Designing a minibinder for a LuxR-type helix-turn-helix protein

A surface that mixes oily side chains with charged and polar groups poses a chemical problem: a binder must displace water from it without stranding groups that need hydrogen-bond partners. Here that surface spans helices, strands and loops of the HTH luxR-type domain-containing protein from a Solirubrobacterales bacterium, and the binder has 76 residues.

Target sequence: MVIADDGRRYVAANGAACLLLRLAEEEVLKLRVEDLVSPRHRSSVPELWDSFLRDGTQKGSIELAMPDGAMVEVEYSARAHIEPGRHLAIWMYPPGPLQDPEPEQPLKRRVLTAREREILAMVAMGMGSSWIAATLGVASSTVDNHMRNCLQKLGARNRAHAIVLGLVRGEIGLDLDAAA

Starting binder sequence: SVEVRKVSKEELREILKEYLKGEPIMTERILDALVELIAEEFKEDIRVRLPEDEDEPLIIFKDGGPFPVISPSRSQ

The two are predicted to dock like this:
Amino acid sequence: MVIADDGRRYVAANGAACLLLRLAEEEVLKLRVEDLVSPRHRSSVPELWDSFLRDGTQKGSIELAMPDGAMVEVEYSARAHIEPGRHLAIWMYPPGPLQDPEPEQPLKRRVLTAREREILAMVAMGMGSSWIAATLGVASSTVDNHMRNCLQKLGARNRAHAIVLGLVRGEIGLDLDAAA
Amino acid sequence: SVEVRKVSKEELREILKEYLKGEPIMTERILDALVELIAEEFKEDIRVRLPEDEDEPLIIFKDGGPFPVISPSRSQ
């Protein structure tokens, strides 16, 4: 979730947005909307912005250019004028028609153990610590310790942050057919 | 419950209000706008997984896939 002013400057970002961008909130607040748009689409931003402010709503897909040079395609949905001079957007991690960032086998880039990835994947699928512990045949405190290690190794601030980092960095993937 | 379940827009508002109350930008007006935006995008088919404890994420599902809503991160 992000909020921008009439000048396309970011004035607020929640933890999920900061995580996706791999930036602290104070760094996000120094950026404009066009600063995060990929260079090939950046020149379209003024027209899209004017249309957005005029229409009051906008949704679509956009390629975000991360400050570290990575590109991530996201869906977005936005509403203008939620307060005077304030415009709200949500970025949706792309399921379905947008490609999940399933990297090649990045063995050297993985920092989590196999058990840590397994537990993080179950947390991402909505399973609680007690369910995971029962499923794996371990104590709930063991699951909590693995999650603490995941947070530390990923540099995550909380569990939600760890899930997004795990997905973005290719440590875990979602298997929606197995979620049932 | 750890189950994913459908919630009303009013239930979503209360869930988000509680889950995001530590975010410095959350006003009632911004919360209302966020709820309306999510409801519109999900076509009123809002499914959530409530965290079992404070450290677990709130997850909102669209088309069977999770869109994690991160616990309030304090500014760094």
């Amino acid at each position: 979730m992000v909020i921008a002013d009439d000048g396309r400057r970011y004035v607020a970002a929640n933890g999920a947005a900061c995580l996706l961008l791999r930036l602290a909130e104070e760094e996000v607040l120094k950026l404009r909307v066009e600063d995060l748009v990929s260079p090939r689409h950046r020149s379209s931003v003024p027209e899209l912005w004017d249309s957005f402010l005029r229409d009051g709503t906008q949704k679509g897909s956009i390629e975000l250019a991360m400050p570290d040079g990575a590109m991530v395609e996201v869906e977005y949905s936005a509403r203008a004028h939620i307060e005077p001079g304030r415009h709200l957007a949500i970025w949706m991690y792309p399921p379905g028609p947008l490609q999940d960032p399933e990297p090649e086998q990045p063995l050297k880039r993985r920092v989590l153990t196999a058990r840590e990835r397994e537990i993080l994947a179950m947390v991402a699928m909505g399973m609680g610590s007690s369910w995971i512990a029962a499923t794996l045949g371990v104590a709930s405190s063991t699951v909590d310790n693995h999650m603490r290690n995941c947070l530390q190794k990923l540099g995550a601030r909380n569990r939600a942050h760890a899930i997004v980092l795990g997905l973005v960095r290719g440590e875990i993937g979602l298997d929606l057919d197995a979620a049932a | 419950s750890v189950e994913v379940r459908k919630v009303s827009k009013e239930e979503l508002r209360e869930i988000l209000k509680e889950y995001l109350k530590g975010e410095p930008i959350m006003t009632e007006r911004i919360l209302d706008a966020l709820v309306e935006l999510i409801a519109e995008e999900f076509k009123e088919d809002i499914r959530v997984r409530l965290p079992e404890d404070e450290d677990e994420p709130l997850i909102i599902f669209k088309d069977g896939g999770p869109f994690p809503v991160i616990s309030p991160s304090r500014s760094q």

All structures and binding outcomes here are computational estimates, and none has been measured. Each round makes substitutions in the template, the best design so far. The first template is the starting binder, which cannot be placed reliably on the target.

1. True or false: do R49→Q/F67→Y strengthen binding to the target? False; predicted binding is essentially unchanged. One binder strand loses a positive charge and another gains a hydroxyl group. The binder's placement stays uncertain, so contacts cannot explain the result, and neither substitution is kept.

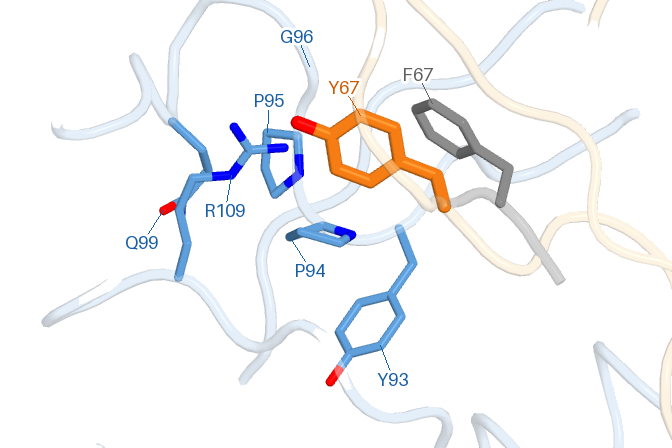
Binder F67→Y near target Y93, P94 and P95, with the old binder overlaid on the new pose, the old side chain gray, the new one orange and target residues blue. In every panel, a dashed line is a polar contact in that particular model; the text follows the consensus of the predictions, so the two can differ.

2. Gain, loss or no change from V2→E/K62→Q? A predicted loss. Adding an acid to a loop and removing a lysine from the second strand makes the binder more negative, but without a dependable pose no particular interaction can be blamed. The template stands.

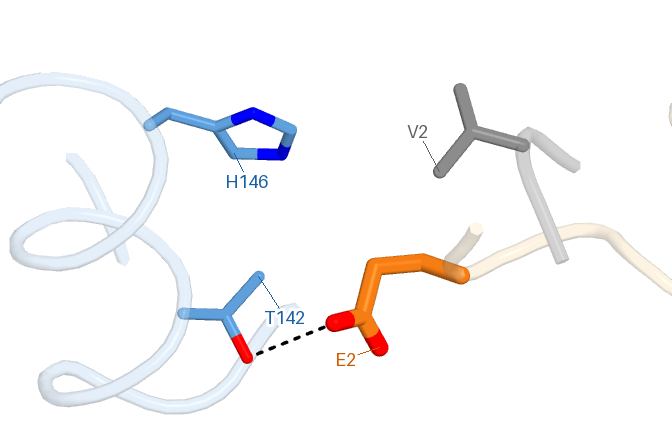
Binder V2→E near target T142 and H146, with the old binder overlaid on the new pose.

3. How do E41→R/I70→L change affinity for the target? They are predicted to lower it. The pair reverses a charge on the binder's second helix and moves a side-chain branch on its third strand. The binding geometry is still unresolved, leaving the cause unknown, and both are dropped.

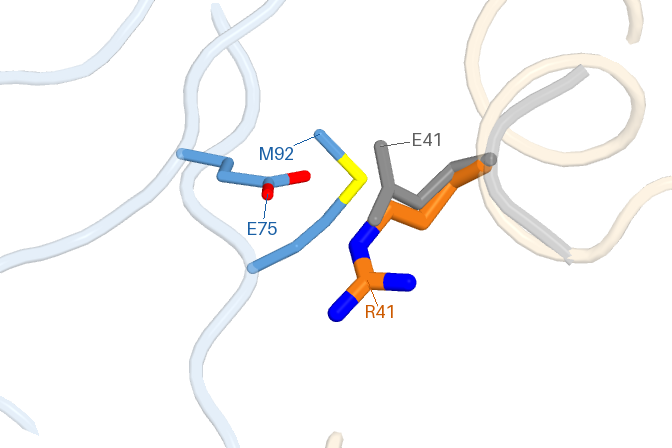
Binder E41→R near target E75 and M92, with the old binder overlaid on the new pose.

4. True or false: does I25→Y strengthen binding to the target? True, modelled binding improves. The binder now has a credible pose, with its loop residue Y25 resting against target A12. A broad ring plausibly covers this small nonpolar side chain better than branched isoleucine does. Y25 enters the template.

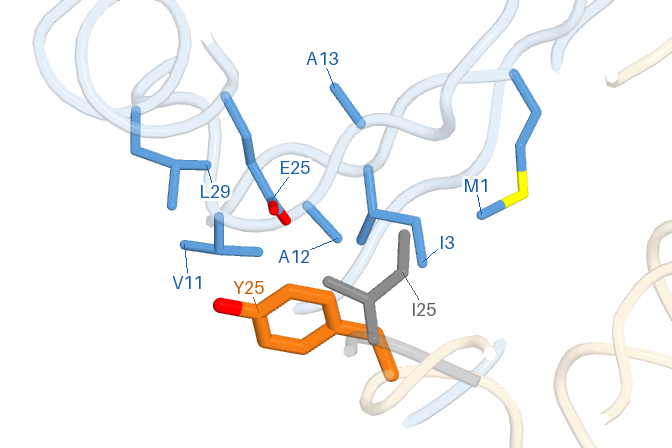
Binder I25→Y near target M1, I3, A12 and A13.

5. Gain, loss or no change from E41→Y? No appreciable change is predicted. On the second helix, binder E41 forms a salt bridge with target K59, hydrogen-bonds to S77 and lies against M92. Tyrosine keeps the M92 contact and hydrogen-bonds to target E75 instead. As the pose shifts, binder K62 loses its salt bridge to E75, while binder Y25 and F67 reach target I3 and P94, respectively. These trades may cancel out, and E41 stays.

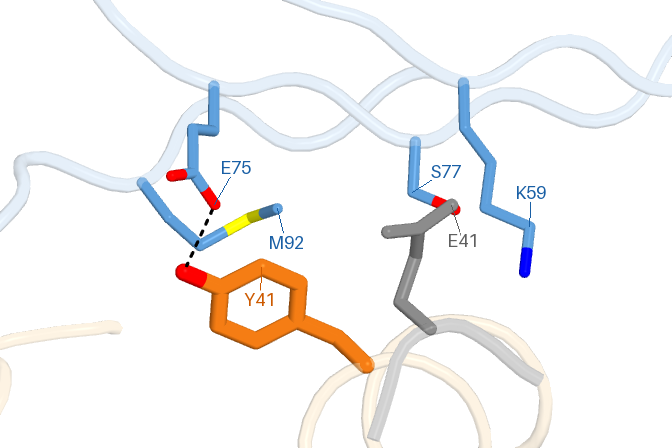
Binder E41→Y among target K59, E75, S77 and M92.

6. How do E56→L/I70→L change affinity for the target? They are expected to raise it. Binder loop residue E56 has no lasting partner, whereas leucine nestles against target V123, G126 and R159. On the third strand, I70 leans on target N14, but L70 only grazes M1 and N14. The binder also shifts, bringing its Y25 to target A13, its R49 to target M125, and its E52 into a backbone hydrogen bond with target G126. Burial of L56 is the likelier cause, though neither substitution is tested alone. Both are kept.

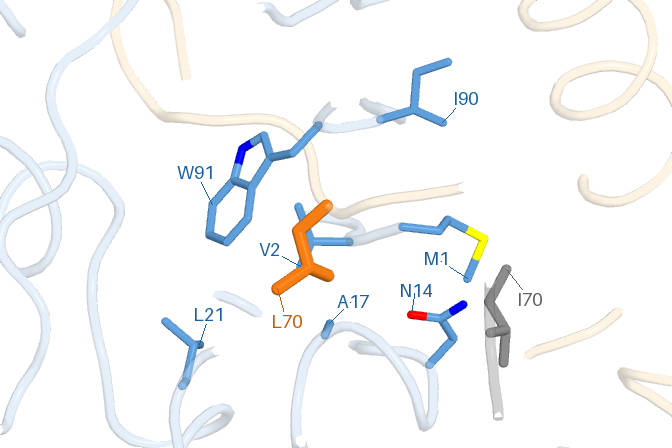
Binder I70→L near target M1 and N14, with the old binder overlaid on the new pose.

7. True or false: do Y25→R/M26→F strengthen binding to the target? False; computed binding gets weaker. Binder Y25 spans target M1, A12, A13 and N14. Arginine retains only A12 from that patch and adds a salt bridge to target E25. Next along the loop, phenylalanine keeps methionine's contact with target M1 and adds I3. Lost ring coverage may outweigh these gains, but the paired change and a shifted pose cloud the cause. Neither is kept.

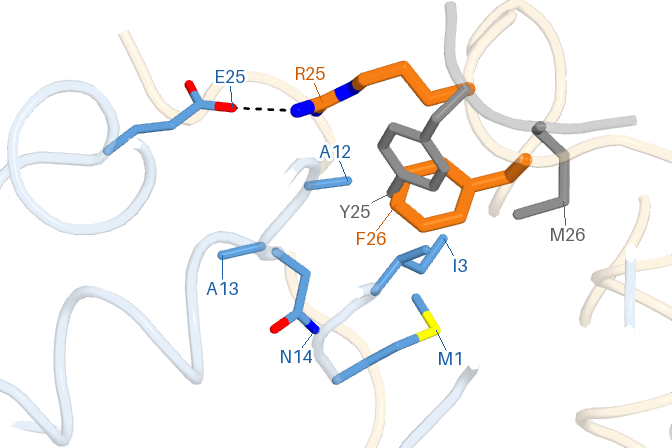
Binder Y25→R/M26→F near target M1, I3, A12, N14 and E25.

8. Gain, loss or no change from G64→Y? A modelled loss. Neither residue at this binder loop position holds on to the target. The pose moves, parting binder M26 from target M1 and binder F61 from target L176, although binder T27 meets target E83. The bulky ring may disturb the loop and so act indirectly. The template is unchanged.

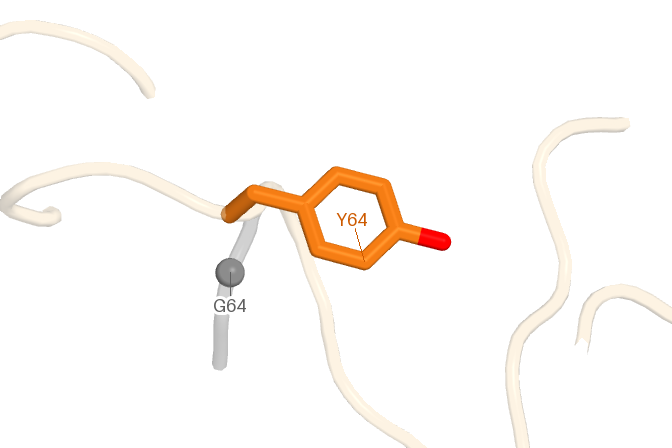
Binder G64→Y, with the old binder overlaid on the new pose and no target residue near enough to draw.

9. How do R49→L/F67→V change affinity for the target? They are predicted to leave it about the same. Binder position 49 gives up target M125 for a light touch on I163 and L167, while position 67 exchanges a glancing contact with target Y93 for a firmer one with M92. The shifted binder gains contacts with target E83, A160 and V164 but loses others, including the backbone hydrogen bond to target G126. Contact seems merely redistributed, and the template stands.

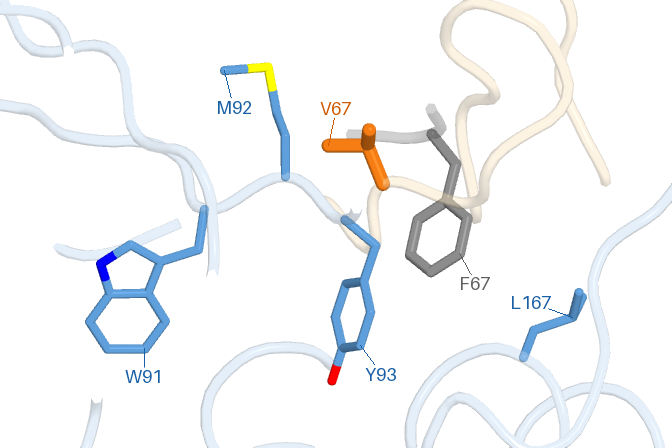
Binder F67→V near target W91, M92, Y93 and L167.

10. True or false: do Y25→K/K62→R strengthen binding to the target? False; predicted binding weakens. Binder K25 touches target A12 and hydrogen-bonds to the V11 backbone, but lacks tyrosine's reach across M1, A13 and N14. Binder R62 preserves the salt bridge to target E75 despite a shift in pose. Together with round 7, this suggests that a flexible cation is a poor replacement for the ring at 25. Both substitutions are dropped.

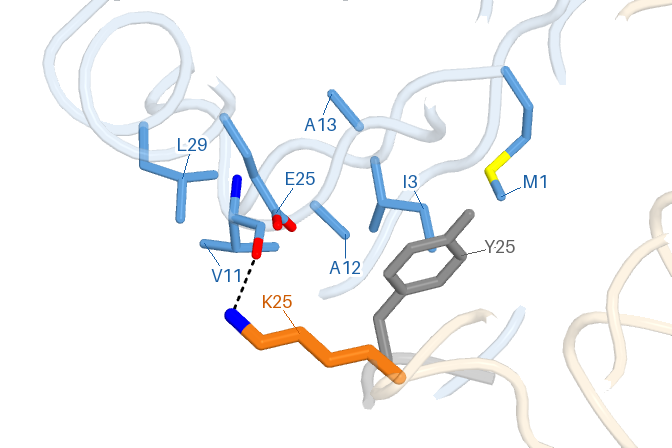
Binder Y25→K near target M1, V11, A12 and E25.

11. Gain, loss or no change from G64→N/P68→L? A large predicted gain. On the binder's third strand, P68 has no persistent contact, whereas leucine reaches target I90. Position 64 still has no stable partner. In the adjusted pose, binder Y25 trades target A13 for I3 and hydrogen-bonds to N14, binder R49 bonds to the target A124 backbone, and binder E23 moves away from the like charge of target E25. Leucine may help both by burying nonpolar surface and by restoring the backbone NH that proline lacks, but its effect cannot be separated from that of N64. Both join the template.

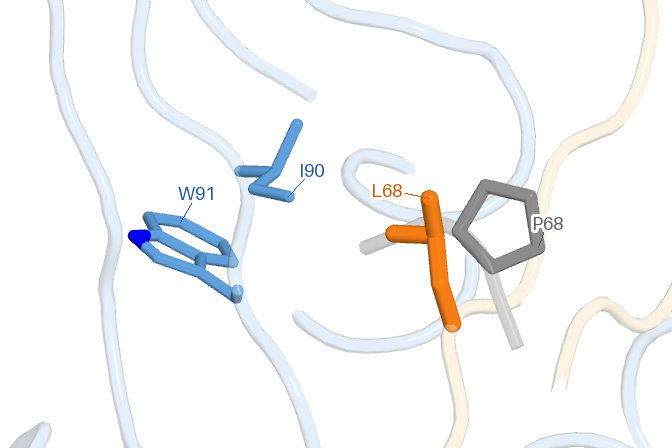
Binder P68→L beside target I90 and W91.

12. How do A33→L/L34→F change affinity for the target? They are computed to lower it sharply. On the binder's second helix, position 33 still meets target I82, while position 34 switches from target M1 to I90. Other contacts form nearby, but binder Y25 loses target I3 and its hydrogen bond to N14, and binder T27 loses its hydrogen bond to target E83. The added bulk may pry the neighboring loop out of position. Neither substitution is kept.

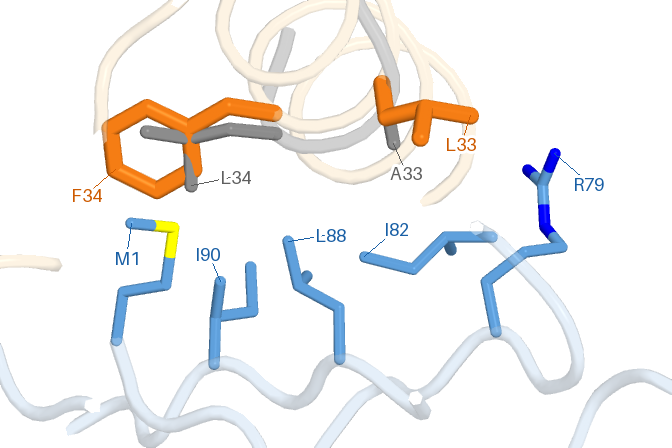
Binder A33→L/L34→F near target M1, I82, L88 and I90.

13. True or false: do V4→A/L70→M strengthen binding to the target? False; binding is expected to weaken. Binder V4 rests on target M125, a contact that the shorter alanine loses, and M70 only brushes target N14, where leucine sits more firmly. The hydrogen bonds from binder Y25 to target N14 and from binder R49 to target A124 also disappear. Looser packing at either position could be responsible, and the template keeps V4 and L70.

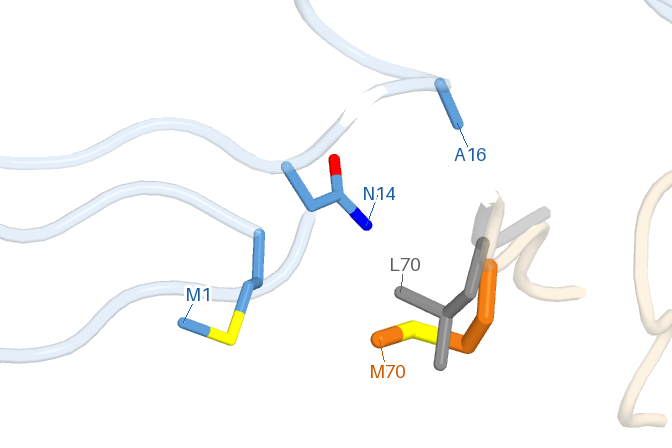
Binder L70→M near target M1, N14 and A16.

14. Gain, loss or no change from F61→Q/S71→A? A computed gain. On the binder's second strand, glutamine lies against target L174 and L176, as phenylalanine does. Binder A71 loses serine's hydrogen bond to the target A16 backbone, but keeps the main-chain bonds to N14 and G15 and fits against G15 and A16. Binder R49 moves its hydrogen bond from the backbone of target A124 to that of D175. A methyl group may suit the close approach at 71, though either substitution could supply the benefit. Both are kept.

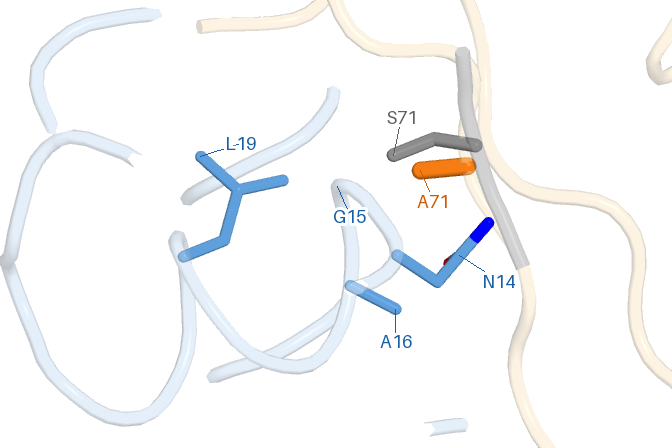
Binder S71→A beside target N14, G15, A16 and L19.

15. How do S1→V/Q76→L change affinity for the target? They leave modelled affinity about the same. Binder V1 settles against target W131, which serine only skims. At the other end, L76 keeps target C18 and adds G15 and L19, but the backbone hydrogen bond to target R157 is lost. Extra packing at chain ends, which are often mobile, may be worth little. The template stands.

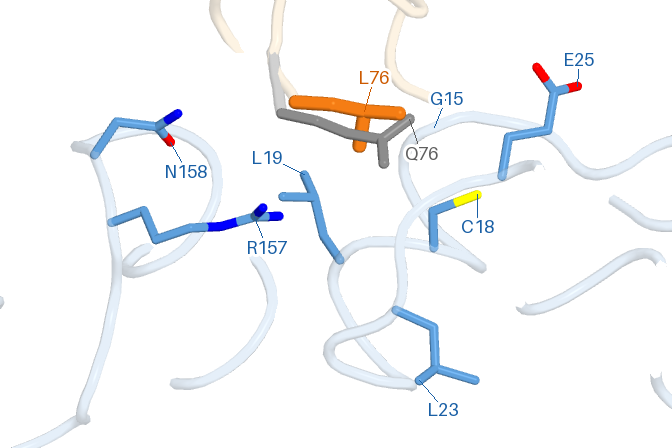
Binder Q76→L near target G15, C18, L19 and R157.

The best design is the template from round 14, carrying I25→Y/E56→L/F61→Q/G64→N/P68→L/I70→L/S71→A. It is predicted to bind far better than the starting binder, and its interface is modelled with confidence.

Final binder sequence: SVEVRKVSKEELREILKEYLKGEPYMTERILDALVELIAEEFKEDIRVRLPEDEDLPLIIQKDNGPFLVLAPSRSQ

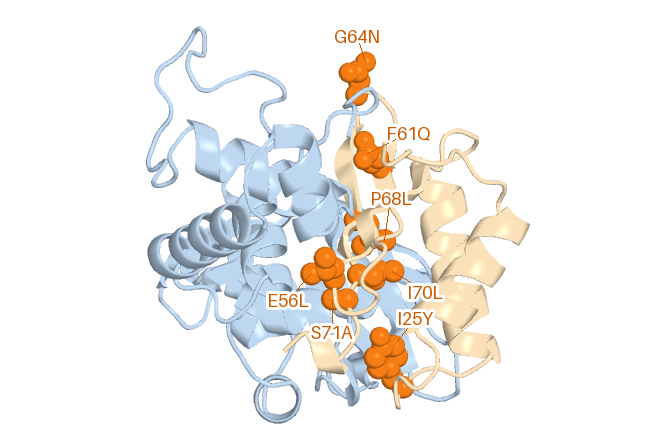
The whole final complex, with the target pale blue, the binder pale orange and side chains that differ from the start as orange spheres.

The predictions favor a binder that covers several nonpolar patches on this target. The clearest preference is tyrosine at binder position 25, over target M1, A12 and N14. Paired substitutions also support leucine at 68 against target I90, leucine at 56 beside target R159, and alanine at 71 against target G15 and A16. Binder L37 covers target L88 and I90, binder I59 and F67 meet target L167 and L174, and glutamine suffices at binder position 61.

Polar contacts complete the modelled interface. Acidic binder residues E40 and E41 pair with target R79 and K59, respectively, while the backbones of binder F67 and A71 bond to those of target Y93 and G15.

The predictions disfavor tyrosine at binder position 64. With less certainty, because the substitutions come in pairs, they also argue against a cation at 25, extra bulk at 33 and 34, and trimming V4 while placing methionine at 70. An added contact appears to be worth having only when it costs little elsewhere in the interface.